Q: A phenylalanine on a helix marks this site on bacterial peptide deformylase. How does the starting nanobody meet it?

Target: MGLLEIKKYPNPILREKCSSVKEITEEIKKLIKNMFETMYANDGVGLAAPQVGIKKRVIVVDVGQMPIALVNPKILKKKRKTWSMTEGCLSLPEIAVEVKRPQEVEIEGLDKYGKKVNMKVSGFLSRSLQHEIDHLDGILIIDKVGFLKKRRLIKQLMKITS

Starting binder: QVQLVESGGGLVQAGGSLRLSCAASGYPISNFTMGWYRQAPGKERELVAGIRRYDGSTYYADSVKGRFTISRDNAKNTVYLQMNSLKPEDTAVYYCAARMTGSIVVDYWGQGTQVTVSS

Computed backbone of the complex, before any changes:
């Protein structure tokens, strides 16, 4: 297992739309293992492949019960009821913002063996999965706030990451 | 909705020992990095010891290394702090915390338990 470098804002890969995985190769399985190791080493609860420099639709999450890896994840349904929680991001050091999201979502994807999975999730798991899926479309939590606050957060980030 | 309740504090002579307990309800403690923090009068709250959620690895403030031991019992949903060779400088309110970082940021805190070490 190997630790991967976490790409920090404003690295352009964080803004790209990631490619679907066509085949779950040994390379993809190794990526998943390394993403978990990297996530845990950074005390994180989720990580998306672009955060480690890989433009593929792969995410990992572990909010305390069991680790979950999804390949080509897609949100099928979002319940109307929302809730706000503070979110951070390993690619946005020292940034924490309040983000409103659906409480419950239905998600499909492939596991690390290529088996189709479908799950209806709520709570911390739902929030973490939604956060990581946003990364696959180049969406960051700084996009979830108003324009003036976003500009302030970007100025803060540029001081930290330069 | 995590509720944390500390117990085991009290008055103890220098050189003595205490064992603090933190009973959690609402969620399993395995969901969180659990920690003990302390705050002496007029000082900022400081980390004492922590235990990481995913592998159970522990870490300590330099001032308590070798004297304090954090542990957890997932079946009882309880975290412990064994405090040995206590010093007057260890006098503080001790807080249990349940923390999650990264894409989710949460901090749950107990009400605290007083530890007083007399010379």
């Amino acid at each position: 297992m190997g630790l991967l470098e976490i790409k920090k804002y404003p690295n352009p890969i964080l803004r790209e739309k990631c490619s679907s995985v066509k085949e779950i190769t040994e390379e993809i399985k190794k990526l998943i293992k390394n993403m978990f190791e990297t996530m845990y080493a950074n005390d994180g609860v989720g990580l998306a492949a672009p955060q480690v420099g890989i433009k593929k639709r792969v995410i990992v999450v572990d909010v305390g019960q069991m680790p979950i890896a999804l390949v080509n994840p897609k949100i099928l349904k979002k319940k109307r009821k929302t809730w706000s929680m503070t979110e951070g991001c390993l690619s946005l050091p020292e940034i924490a913002v309040e983000v409103k999201r659906p409480q419950e979502v239905e998600i499909e994807g492939l596991d690390k063996y290529g088996k189709k999975v479908n799950m209806k999730v709520s709570g911390f798991l739902s929030r973490s999965l939604q956060h990581e899926i946003d990364h696959l479309d180049g969406i960051l939590i700084i996009d979830k706030v108003g324009f003036l606050k976003k500009r302030r957060l970007i100025k803060q980030l540029m001081k930290i990451t330069s | 909705q995590v509720q944390l309740v500390e117990s085991g504090g009290g008055l103890v002579q220098a050189g003595g020992s205490l064992r603090l307990s933190c009973a959690a309800s609402g969620y399993p403690i395995s969901n969180f990095t659990m920690g003990w923090y302390r705050q002496a009068p007029g000082k900022e709250r400081e980390l004492v010891a922590g235990i990481r959620r995913y592998d159970g690895s522990t870490y300590y403030a330099d001032s308590v290394k070798g004297r304090f031991t954090i542990s957890r019992d997932n079946a009882k949903n309880t975290v412990y702090l064994q405090m040995n060779s206590l010093k007057p400088e260890d006098t503080a309110v001790y807080y249990c915390a349940a923390r999650m970082t990264g894409s989710i940021v949460v901090d749950y805190w107990g009400q605290g338990t007083q530890v007083t070490v007399s010379s």

A: That residue, target F124, touches binder Y27, M100 and I104. The binder's CDR3 also pairs its backbone with target T86 and G88, while CDR1 and CDR2 meet the region from target Y40 to G64. Numbering is sequential along each chain. All structures and binding effects here come from computational prediction, not laboratory measurement.

Q: Binder F32 grazes target F124, R52 has no steady contact, and G102 bonds to target G88. Would F32I, R52S and G102L hurt the grip?

A: Yes, predicted binding weakens greatly, and no reliable pose emerges. Leucine may crowd the glycine's backbone pairing, though the substitutions come together.

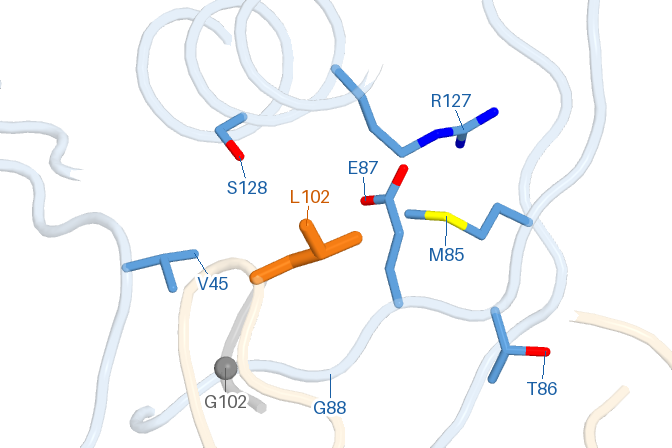
G102L near target V45, E87 and G88, with the old side chain gray, the new one orange and target residues blue. These views use one predicted model apiece and draw its polar contacts as dashes; the text counts only contacts that most of the models share.

Q: Does F32I alone, replacing that ring beside target F124, hold the target more firmly?

A: No, less firmly in the model. I32 has no steady contact, and binder M100 leaves target F124. The ring may help position CDR3.

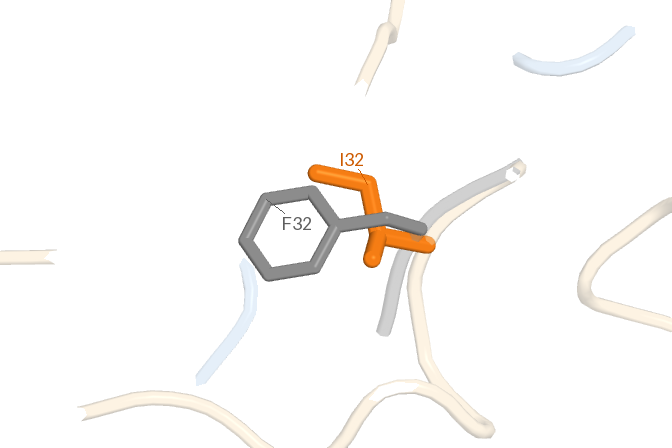
F32I, with the old binder laid onto the new pose and no target residue close enough to draw.

Q: Binder N31 touches target G64, S103 bonds to target S128 and touches H131, and D107 has no steady partner. Do N31F, S103I and D107N compromise binding?

A: No, the prediction roughly matches the incumbent, our best design so far. F31 adds target Q65 and F124, and I103 reaches V45, G46 and E132. Binder I104 loses target V45 and R127, perhaps offsetting those gains.

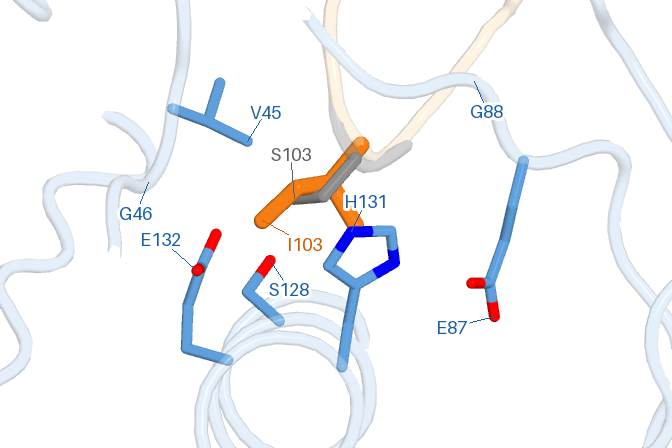
S103I among target V45, S128, H131 and E132.

Q: Binder T101 brushes target D43, G44 and V45. Characterise the outcome of T101S.

A: Predicted binding is essentially unchanged. Serine bonds to the target's D43 backbone, apparently worth little, and the incumbent stays.

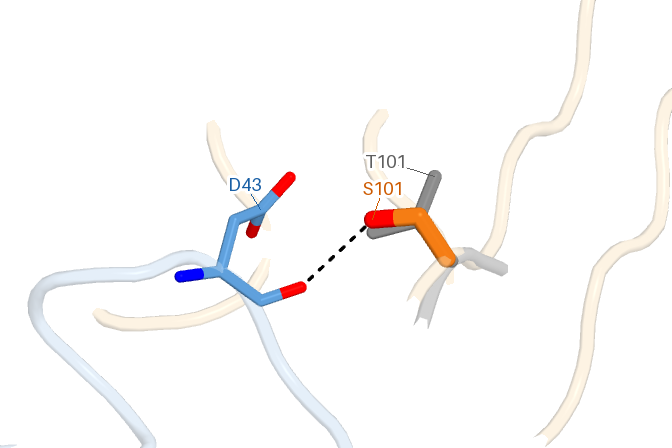
T101S beside target D43.

Q: Binder S30 skims target G64, Y54 rests on target Y40, and S103 bonds to target S128. Do S30A, Y54F and S103P tighten or loosen the modelled complex?

A: Neither, appreciably. A30 has no steady contact, F54 keeps target Y40, and P103 takes over the backbone bond to target G88 from binder G102. The lost hydroxyls seem dispensable in this combination.

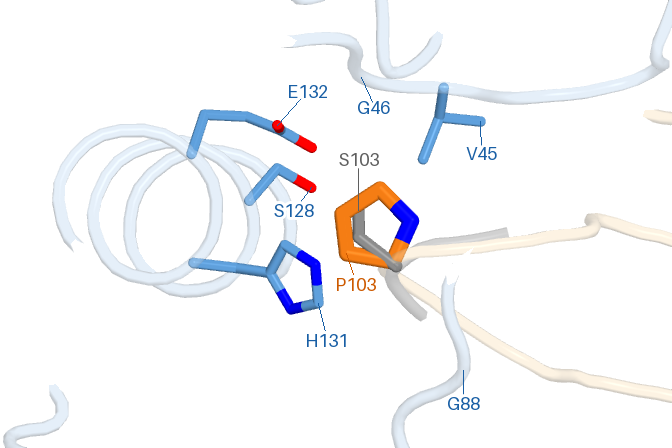
S103P near target V45, G88, S128 and H131.

Q: Would S30R, at that serine skimming target G64, hurt the grip?

A: No, it is predicted to improve it. Arginine forms a salt bridge with target D62 and bonds to the G64 backbone, probably because its long, positive side chain reaches what serine cannot. This variant becomes the incumbent.

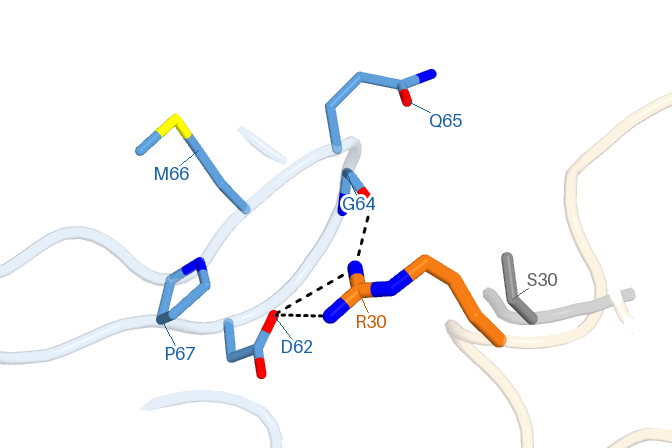
S30R near target D62, G64 and Q65.

Q: Binder Y54 lies on target Y40, S103 meets target S128 and H131, and Y108 grazes target F124. Do Y54F, S103R and Y108K hold the target more firmly?

A: No, far less firmly by prediction, with no dependable pose. Y54F was tolerated earlier, so suspicion falls on the new charges, especially a bulky arginine at 103.

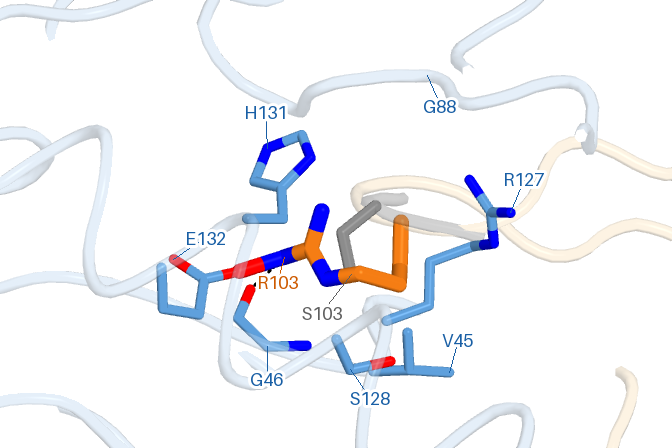
S103R near target R127, S128, H131 and E132.

Q: Binder I104 lies against target V45, F124 and R127, while V105 pairs with target T86 and touches E87. Do I104S and V105T compromise binding?

A: Yes, severely in the model, which finds no convincing pose. Both put hydroxyls where greasy side chains sat, plausibly weakening hydrophobic packing.

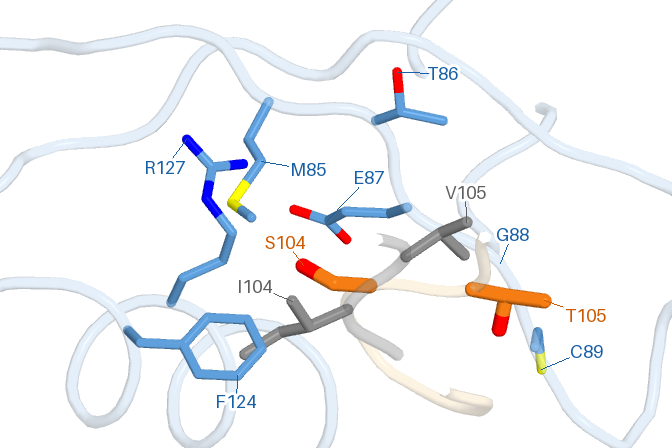
I104S and V105T near target M85, T86, E87 and F124.

Q: Binder R53 bonds to the backbones of target G44 and D62, touches V45 and makes a salt bridge with D62. Characterise R53N.

A: Predicted binding is impaired. Asparagine only brushes target D43, and new backbone bonds from binder R30, N31 and R52 apparently cannot replace the arginine's network in this setting.

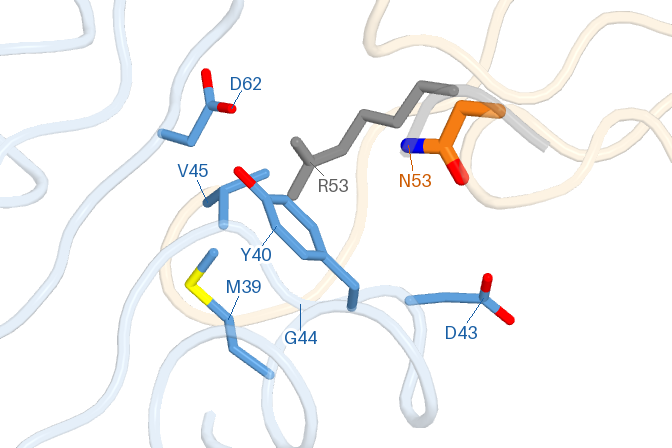
R53N near target D43, G44 and D62.

Q: Binder N31 meets target V63 and G64, Y54 touches target Y40, and I104 lies on target V45, F124 and R127. Do N31A, Y54W and I104V tighten or loosen the complex?

A: They tighten the modelled complex, and all carry forward. W54 spans target Y40, D43, D62 and G64 and bonds to the G44 backbone. V104 adds target M85, A31 makes only glancing contact, and binder R53 turns to target D43. The broad indole is a plausible contributor, but nothing isolates it.

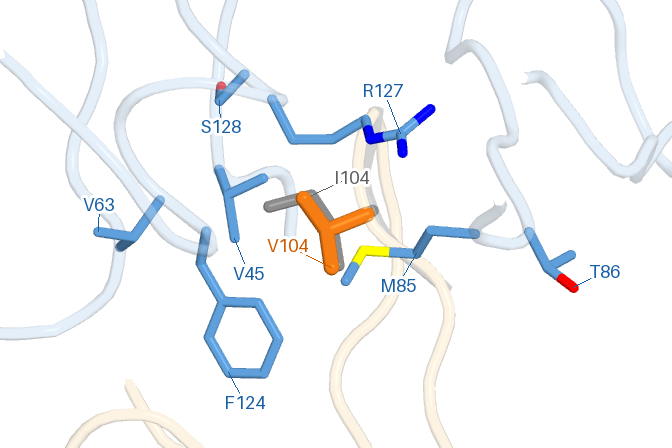
I104V among target V45, M85, F124 and R127.

Q: Binder Y27 bonds to the target's V63 backbone and touches Q65 and F124, while V104 also sits against F124. Would Y27R and V104T hurt the grip?

A: Yes, expected binding falls sharply, without a trustworthy pose. Both make the phenylalanine's surroundings more polar, which may be the cause.

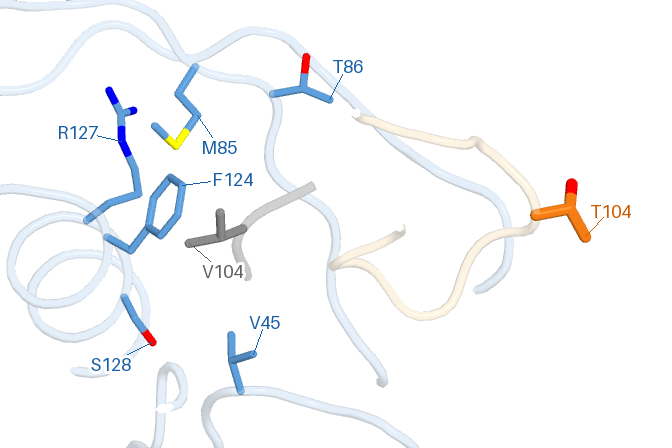
V104T near target V45, M85 and F124, with the variant laid onto the earlier design's pose.

Q: Binder T33 grazes target D43, S103 meets target S128 and H131, and V105 touches target T86 and E87. Do T33V, S103F and V105M hold the target more firmly?

A: No, the prediction is much weaker. V33 still grazes target D43, F103 adds V45, G46 and E132, and M105 adds G88, while binder V104 loses target V45. Bulk may strain the fit, but the contacts do not explain so large a drop.

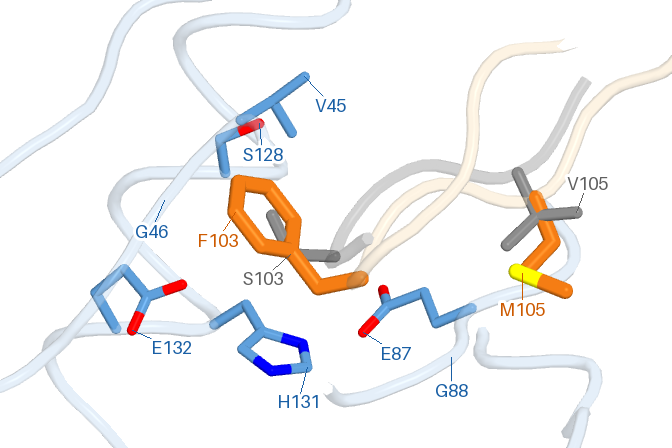
S103F and V105M near target V45, E87, G88 and H131.

Q: Binder R30 now bonds to the target's G64 backbone, and V104 touches target V45, M85, F124 and R127. Do R30A and V104P compromise binding?

A: Yes, in the model. A30 loses the bond, P104 loses target V45, and binder W54, T101 and S103 lose bonds too. Removing a useful arginine and constraining CDR3 could both contribute.

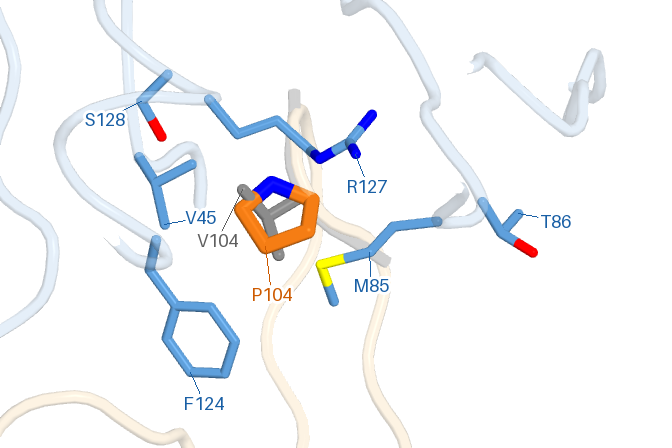
V104P near target V45, M85, F124 and R127.

Q: Binder R53 makes a salt bridge with target D43, T101 bonds to the same residue, and S103 bonds to target S128. Characterise R53S, T101Q and S103A.

A: Computed binding is about the same. S53 grazes target D43, Q101 rests against it, and A103 fits against S128 and H131. Those polar bonds seem expendable here, though the contacts do not show why.

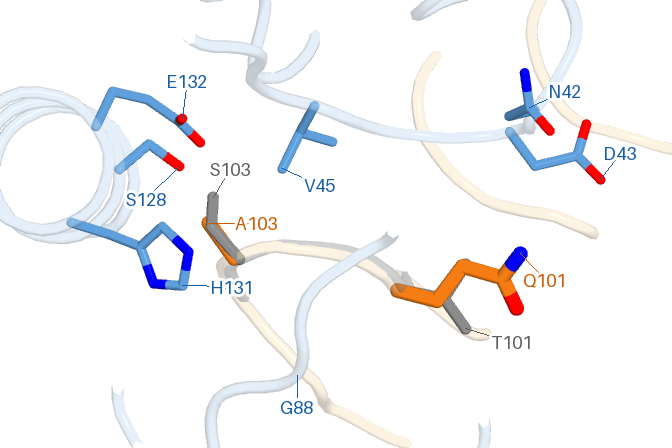
S103A and T101Q near target D43, S128 and H131.

Q: With binder R53 and T101 both bonded to target D43, do R53D and T101H tighten or loosen the complex?

A: They greatly loosen the modelled complex. D53 has no steady contact and H101 only brushes target D43 and G44, although binder R52 picks up the salt bridge. Since serine at 53 was tolerated, repulsion between aspartates is a reasonable inference, but histidine may share the blame.

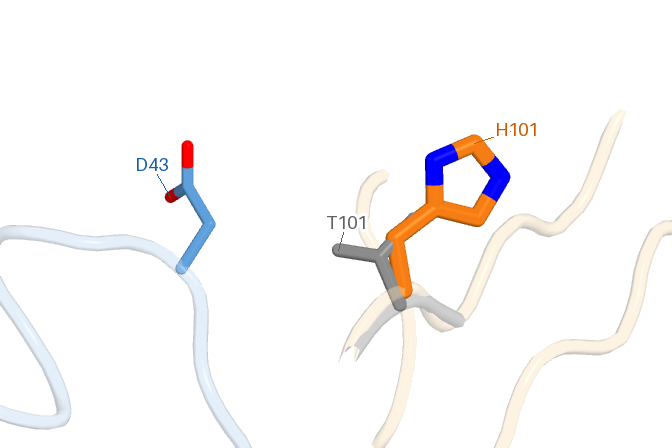
T101H beside target D43.

Q: Binder R52 has no steady partner, and R53 engages target D43. Would R52K and R53N hurt the grip?

A: No, they improve the predicted grip and become part of the incumbent. K52 forms a salt bridge with target D43, and N53 bonds to its backbone, while binder T101 loses its bonds there. R53N alone was harmful earlier, so its value probably depends on neighbours such as K52 and W54.

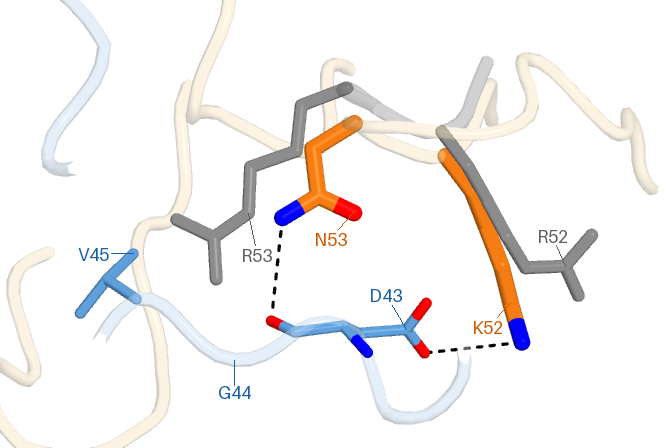
R52K and R53N near target D43, G44 and V45.

Q: Binder Y27 meets target V63, Q65 and F124, W54 spans target Y40 to D62, and S103 meets target S128 and H131. Do Y27L, W54V and S103H hold the target more firmly?

A: No, far less firmly in the prediction, and the pose is uncertain. Losing both aromatic surfaces or crowding position 103 could be responsible.

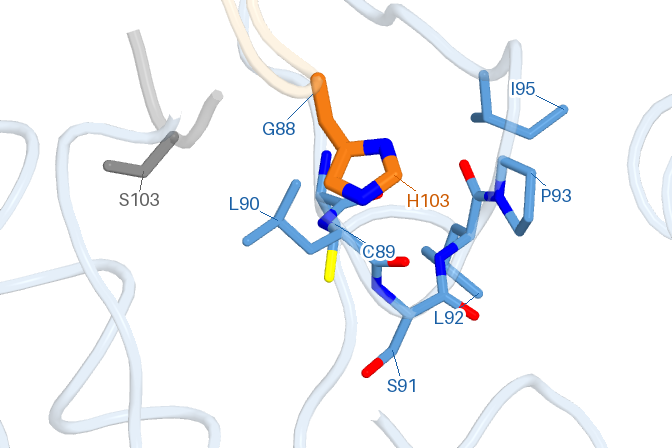
S103H near target G88, C89 and L90, with the variant laid onto the earlier design's pose.

Q: Which design comes out best?

A: The one carrying S30R, N31A, R52K, R53N, Y54W and I104V. It is predicted to bind far better than the start, with a confidently modelled interface.

Final binder: QVQLVESGGGLVQAGGSLRLSCAASGYPIRAFTMGWYRQAPGKERELVAGIKNWDGSTYYADSVKGRFTISRDNAKNTVYLQMNSLKPEDTAVYYCAARMTGSVVVDYWGQGTQVTVSS

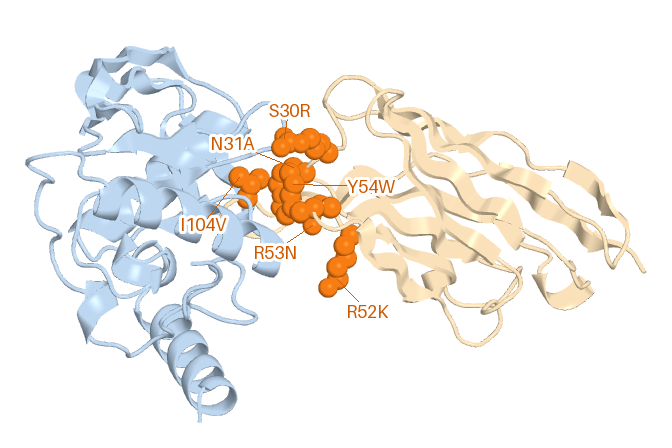
The final complex, target pale blue and binder pale orange, with side chains that differ from the start as orange spheres.

Q: What does this target want from a binder?

A: The predictions favor hydrophobic cover for target F124 from binder Y27, M100, V104, V106 and Y108, with F32 retained nearby. They favor keeping binder G102 and V105, whose backbones pair with target G88 and T86. Positive side chains suit the acidic loops, with binder R30 facing target D62 and K52 facing target D43, supported by N53 and a broad aromatic at 54 against target Y40.

Binder position 103 tolerates serine, alanine, proline or isoleucine. The predictions disfavor variants with arginine or an aromatic there, a polar residue at 104, an acid at 53, or no ring at 27, although each of those warnings comes from combined substitutions.